Designing a minibinder against a Flavobacteriales ABC transporter ATPase

The surface our binder covers belongs to an ABC transporter ATPase from Flavobacteriales. At one end lie several lysines, in the middle a leucine, a tryptophan and an arginine, and at the other end a second tryptophan among prolines and small polar residues. The binder is a helical protein of 73 residues. All structures and binding effects described here are computed, and none is measured.

Target sequence: MVIEFDKISSHSPIWVFQSNKILDSLLVTKIEVDIINFLNNWTSHNLEIKSSYKILHGLFLIISVESNFSNPSGCSIDKLINFIKKINQLYDIDFLNRLNISYRDGNMVKLVDIAGFKKLILEGTITSDTIIFNNTLNIKAELNENWEIKASKSWCKKYFYGKQN

Starting binder: MEESEEEKEYKKRVYRKKLKKLKKKIKKGANEEDYEELDRLMEEIGDDEELLNLWFDAKDLAKNVYRIQLAAQ

A model of the two together, with the target as the first chain:
């Protein structure tokens, strides 16, 4: 059963999937229909899961499950991943790529692969203070404080060693 | 101090084995030291795409184990 995202408890588990490309609003609308249909039929041990989603910046698909009502199982998590694979195939996108790096450039959210990230560091466009998106969050509450962080505080920090001189 | 291609390949095999071993431990029951080792390995594996994907696989597995364990109360 899909519920309002704000009604999911703050300690509930969260998944942040990042697309390999920025999605236009028409495609986002189509994907939202598929997500709502999946979430309304999503179960754990044959019990209904209360869940919600957000799509942000045409880039992130965020899923959260209300832990006070139902709990994800290994099998139910596999169903979620299989659904994401179906979306990838249907729309020729990749929400399961973990190596592309998203970052803020002013008000814009941009996406680059690791080679591109390193090039932008050399050019001075990306610095250790640049905001990147840490998609390895565990619980919904972390979206507020730990999702958008300085590159120097993320797994990307290793690309800045020796650059502060 | 230049690393040969053979040295780079040897290091990659060492880290691959470490990451696969951690993934097995996470499935069976990892302790706090194992999770700390996982976090340290990100600093050591560079930008090799295979090793990075193994790291993210281990991280995703750890998150799913945590989610299931919280549910068990």
């Amino acid at each position: 059963m899909v519920i309002e995202f704000d009604k999911i408890s703050s300690h509930s588990p969260i998944w942040v999937f990042q697309s390999n490309k920025i999605l236009d609003s028409l495609l986002v609308t189509k994907i939202e229909v598929d997500i709502i249909n999946f979430l309304n039929n999503w179960t754990s041990h044959n019990l209904e899961i209360k869940s919600s989603y957000k799509i942000l910046h045409g880039l992130f698909l965020i899923i959260s499950v209300e832990s006070n009502f139902s709990n994800p199982s290994g099998c139910s998590i596999d169903k979620l991943i299989n659904f994401i694979k179906k979306i990838n195939q249907l729309y020729d996108i990749d929400f399961l790529n973990r190596l592309n790096i998203s970052y803020r450039d002013g008000n814009m959210v941009k996406l680059v692969d690791i080679a591109g990230f390193k090039k932008l560091i050399l050019e001075g466009t990306i610095t250790s203070d640049t905001i990147i998106f840490n998609n390895t969050l565990n619980i919904k509450a972390e979206l507020n404080e730990n999702w958008e962080i300085k590159a120097s505080k993320s797994w990307c920090k290793k690309y800045f060693y020796g650059k502060q001189n | 101090m230049e690393e040969s291609e053979e040295e780079k390949e040897y290091k990659k095999r060492v880290y691959r084995k470490k990451l696969k071993k951690l993934k097995k431990k996470i499935k069976k029951g990892a302790n706090e030291e194992d999770y700390e080792e996982l976090d340290r390995l990100m600093e050591e594996i560079g930008d090799d795409e295979e090793l990075l994907n193994l790291w993210f696989d281990a991280k995703d597995l750890a998150k799913n184990v945590y989610r299931i364990q919280l549910a068990a109360q």

The binder's third helix runs from target Leu99, Trp155 and Arg98 toward target Trp15, while its second helix and the following loop meet target Lys118, Lys157 and Lys158. Each candidate is made from, and compared with, the incumbent, meaning the best design so far.

We begin with N53S. Binder Asn53, in the third helix, hydrogen bonds to target Arg98 and rests against Leu99. The prediction is essentially no change from the incumbent. Serine gives up the bonds and only grazes Leu99, which suggests that those bonds contribute little. Asn53 stays.

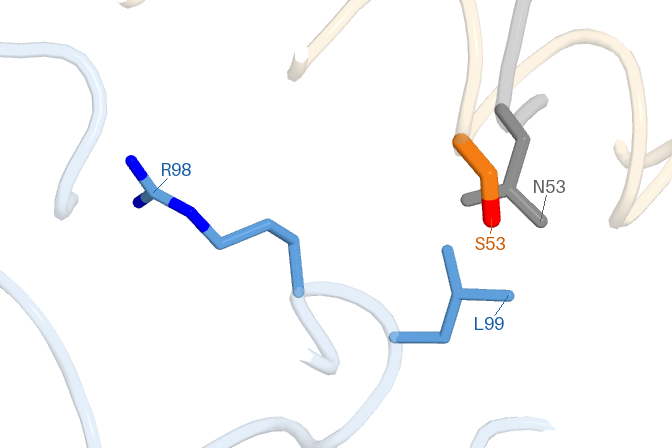
N53S beside target Arg98 and Leu99, with the old side chain in gray, the new one in orange and target residues in blue. Throughout, dashed lines are the polar contacts of just the one model drawn; the text counts only contacts that most of the models share.

N64L changes a residue further along that helix, where binder Asn64 touches target Ile77. Computation places the candidate below the incumbent. Leucine keeps that contact and adds target Pro72, but contacts elsewhere with target Lys157, Asn138 and Asn71 are reduced. A greasier side chain here may disturb how the helix sits.

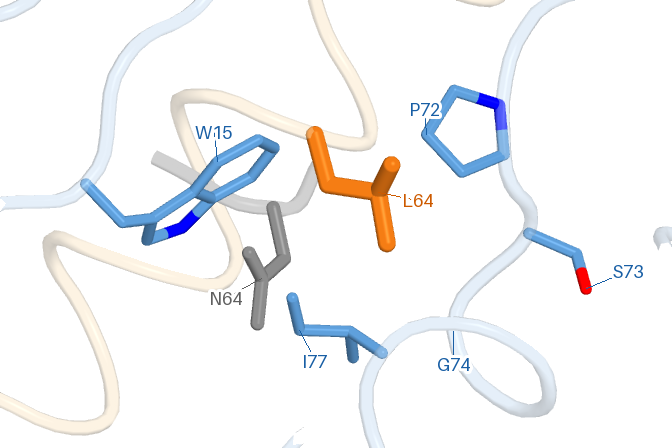
N64L among target Trp15, Pro72 and Ile77.

F56E replaces binder Phe56, whose ring lies against target Arg98, Leu99 and Trp155. The edit makes predicted binding far weaker. No reliable placement of the binder emerges, so there are no new contacts to read. The likely cause is trading a large nonpolar ring for a charge that is costly to bury.

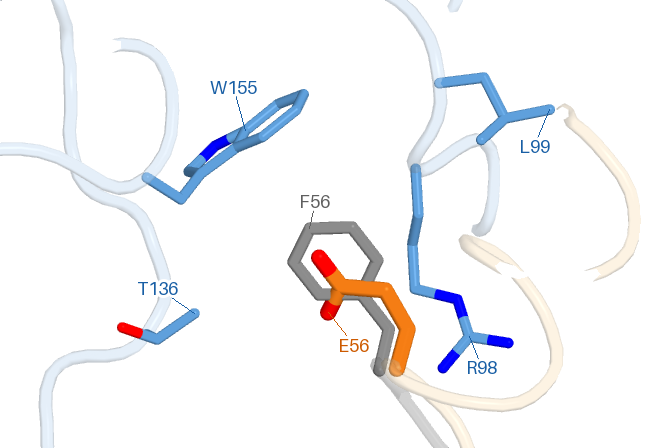
F56E with target Arg98, Leu99, Thr136 and Trp155.

I68Q alters binder Ile68, which meets target Ser73 near the end of the third helix. It is predicted to leave affinity about the same, and is not kept. Glutamine just brushes target Gly74, so the isoleucine's contact seems dispensable.

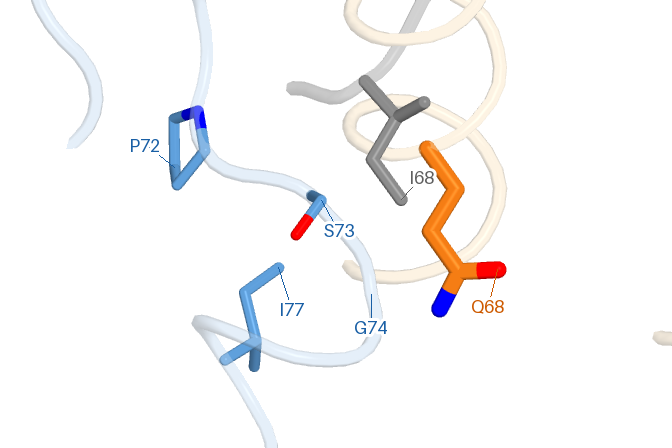
I68Q near target Pro72, Ser73, Gly74 and Ile77.

N64F puts a ring where binder Asn64 touches target Ile77. In the model, this candidate associates less readily than the incumbent. Phenylalanine reaches target Trp15, Pro72 and Ser76 as well, but the binder shifts and its Asn53 loses its hydrogen bonds to target Arg98. The ring probably makes room by displacing the helix: more local contact need not mean a better fit.

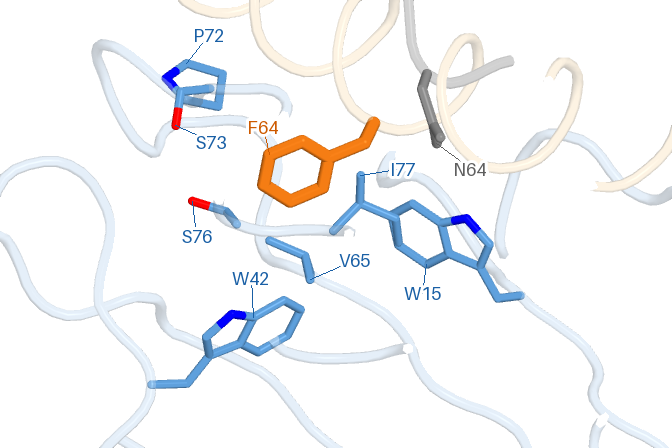
N64F among target Trp15, Pro72, Ser76 and Ile77.

The next candidate combines E49Y, N53W, Y66H and A71L along the third helix. The old residues touch, in order, target Leu99, Arg98 with Leu99, Asn138, and Asn71. The predicted result is a regression. Binder Tyr49 adds target Ile114, binder Leu71 spreads toward target Pro13 and Pro72, and binder Trp53 adds target Asn97. However, hydrogen bonds to Arg98 and Asn71 disappear, and binder His66 finds no lasting partner. We cannot assign the loss to one edit.

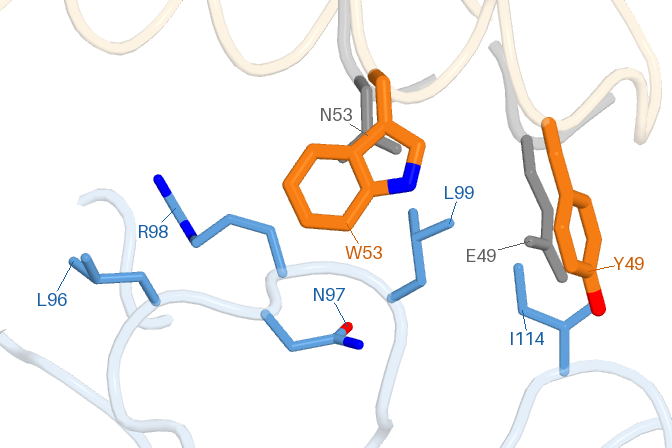
N53W and E49Y with target Asn97, Arg98, Leu99 and Ile114.

E43D, D57L, N64I and R67H also come together. Binder Glu43 and Asp57 form salt bridges with target Lys157 and Arg98, respectively, and binder Asn64 touches target Ile77. Binder Arg67 lies on target Pro13 and Trp15 and hydrogen bonds to the Ile14 backbone. The calculation ranks this candidate below the incumbent. Both bridges go, binder Ile64 contacts more of the target, binder His67 trades Trp15 and Ile14 for target Ser67, and the binder shifts. Any of these changes could contribute.

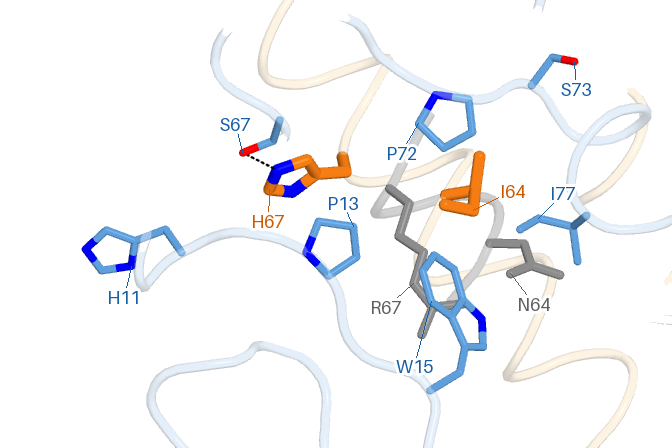
R67H and N64I near target Pro13, Trp15, Ser67 and Ile77.

R67I changes only binder Arg67, with its contacts to target Pro13, Ile14 and Trp15. The edit makes predicted binding stronger. Isoleucine still lies against Pro13 and Trp15, while binder Lys63 takes over the bond to the Ile14 backbone and also meets Trp15. A compact hydrocarbon plausibly suits these rings better than a long, flexible, charged side chain. This candidate becomes the incumbent.

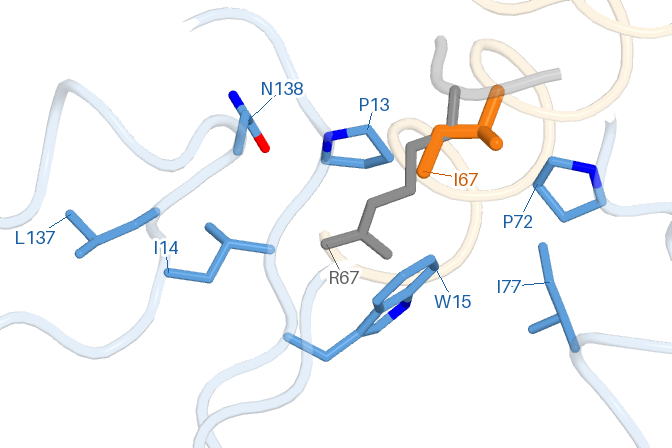
R67I with target Pro13, Ile14 and Trp15.

K59L replaces binder Lys59, which leans on target Thr136 from the middle of the third helix. The edit is predicted to preserve affinity, and Lys59 stays. Leucine makes the same contact, suggesting that a stretch of hydrocarbon suffices here, with or without a charge.

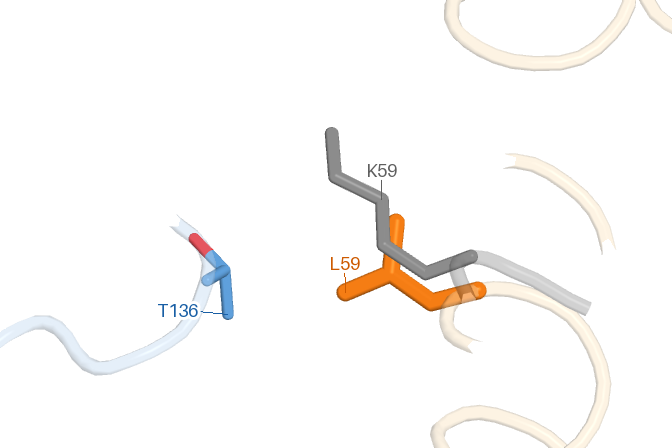
K59L beside target Thr136.

E43Q neutralizes binder Glu43, the second-helix partner in the salt bridge to target Lys157. The variant is expected to associate about as readily as the incumbent, which stands. Glutamine rests against target Lys157 and Lys158 and hydrogen bonds to the latter's backbone. Either this compensates, or the bridge is worth little.

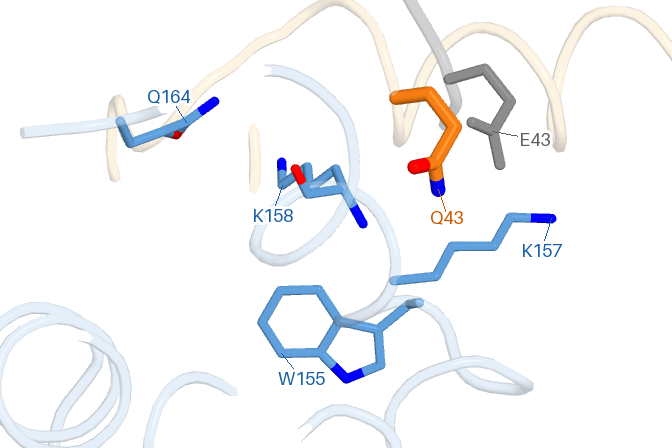
E43Q near target Trp155, Lys157 and Lys158.

Now take K11R, K59L, I68A and L70Q together. Binder Lys11, in the first helix, and Leu70 have no persistent target contact. Binder Lys59 touches target Thr136, and binder Ile68 now meets target Ser73, Gly74 and Ile77. The prediction is an improvement, and all four edits pass into the new incumbent. Binder Arg11 stays clear of the target, Leu59 keeps its contact, and Ala68 and Gln70 only skim the surface. Meanwhile binder Ile67 gains target Pro72 and Ile77, although binder Asp57 loses its salt bridge. The smaller residue at 68 may let the helix settle, but no candidate isolates that effect.

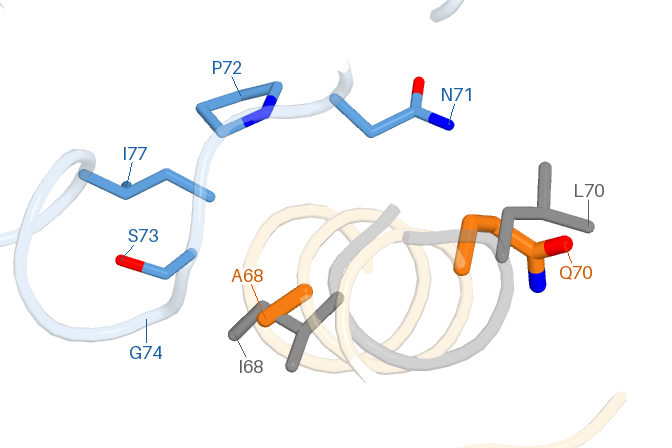
I68A and L70Q near target Asn71, Ser73, Gly74 and Ile77.

Another combination is E3A, E43D, D60N and A71V. Binder Glu3 has no regular partner, binder Glu43 and Asp60 form salt bridges with target Lys157 and Arg98, and binder Ala71 touches target Asn71. Computation puts this candidate far below the incumbent. Both bridges vanish, while valine keeps the Asn71 contact and binder Asp57 pairs with Arg98 again. Losing the Asp60 charge at the center of the interface is a plausible cause, though a cost from valine cannot be excluded.

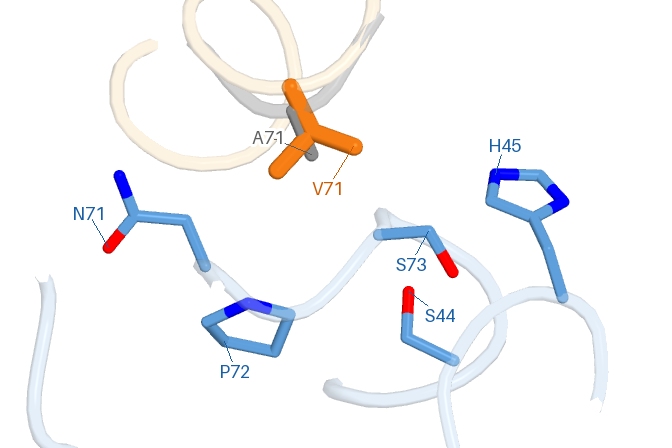
A71V near target His45, Asn71 and Pro72.

A68N enlarges binder Ala68, which lightly touches target Pro72, Ser73, Gly74 and Ile77. The edit makes modelled binding weaker. Asparagine touches those residues just as lightly, and binder Asn64 loses the hydrogen bond it makes to target Trp15 in the incumbent. That loss, or asparagine's poorer fit to a helix than alanine or glutamine, may be responsible.

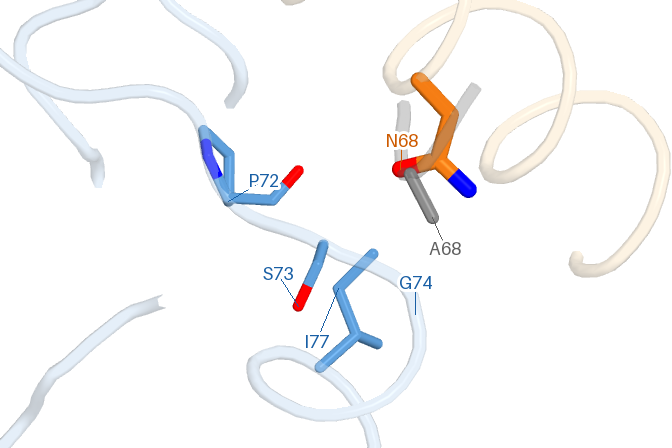
A68N with target Pro72, Ser73, Gly74 and Ile77.

N64F returns on the present incumbent, where binder Asn64 bonds to target Trp15 and touches Ile77. It is predicted to reduce affinity greatly. The ring meets target Trp15, Pro72 and Ser76 but cannot supply the hydrogen bond. The binder shifts, and even its distant Leu52 loses target Trp155. Again, the site appears too tight for a ring.

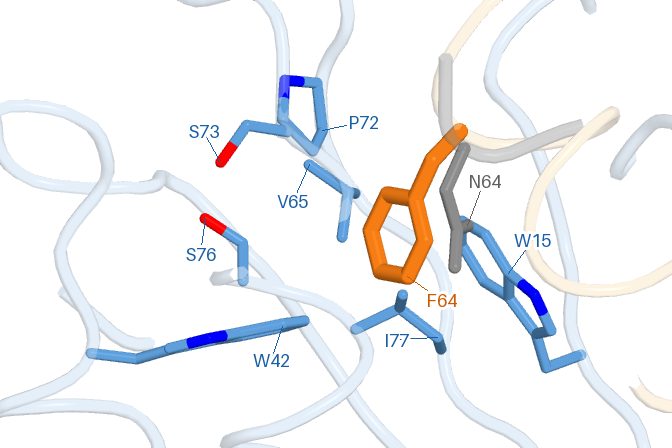
N64F among target Trp15, Pro72, Ser76 and Ile77, with the old binder laid onto the new pose.

E43D alone shortens the binder side chain that pairs with target Lys157. This candidate is expected to bind about as readily as the incumbent, and is not kept. Aspartate scarcely reaches the lysine, so that bridge seems unimportant. The large drop with E3A, E43D, D60N and A71V therefore probably stems from the other edits.

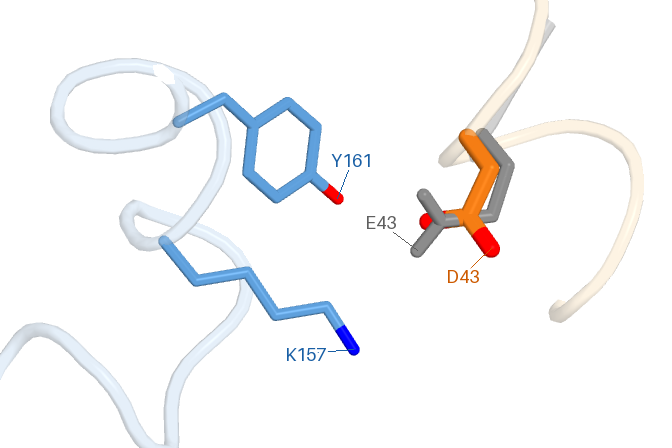
E43D beside target Lys157 and Tyr161.

E43D next joins L52I, N53S and A68V. Binder Glu43 pairs with target Lys157, binder Leu52 touches target Leu99 and Trp155, binder Asn53 touches Leu99 too, and binder Ala68 skims the surface around target Ser73. The prediction shows no real change, and the incumbent stays. The bridge goes, binder Ile52 and Ser53 retain their partners, and binder Val68 rests on Ser73. Gains and losses elsewhere may roughly cancel.

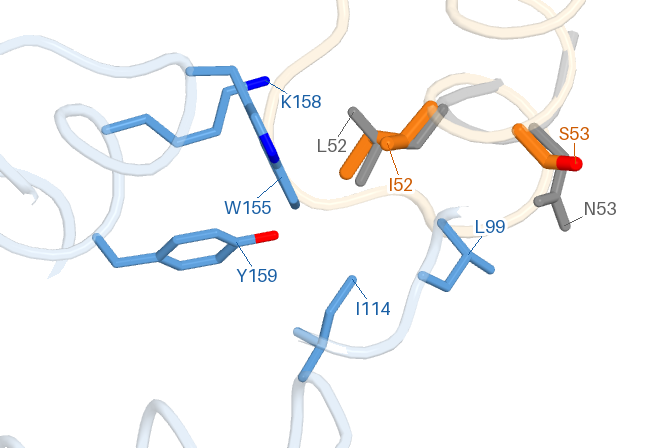
L52I and N53S near target Leu99, Ile114 and Trp155.

The best design overall thus carries K11R, K59L, R67I, I68A and L70Q. It is predicted to bind far better than the start, with a confidently modelled interface.

Final binder: MEESEEEKEYRKRVYRKKLKKLKKKIKKGANEEDYEELDRLMEEIGDDEELLNLWFDALDLAKNVYIAQQAAQ

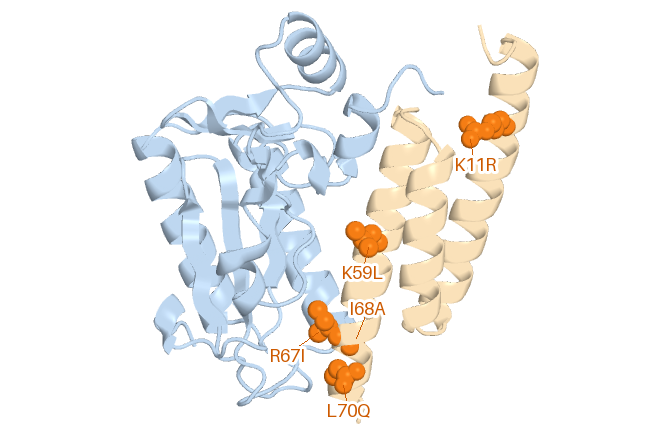
The whole final complex, with the target in pale blue, the binder in pale orange and side chains that differ from the start as orange spheres.

The predictions favor two nonpolar anchors on the binder's third helix: Phe56 against target Leu99 and Trp155, and Ile67 against target Pro13, Trp15, Pro72 and Ile77. Between them, they favor a small polar Asn64 bonded to target Trp15 and, less certainly, an acidic Asp60 facing target Arg98. Binder Lys63, Met42, Gly46 and Asp47 also make contacts, but no edit tests them. Alanine serves well at binder position 68, while positions 43, 53 and 59 tolerate the single edits tried. What the predictions advise against is an acid at 56, asparagine at 68, and bulky nonpolar side chains at 64, however much extra contact they seem to offer.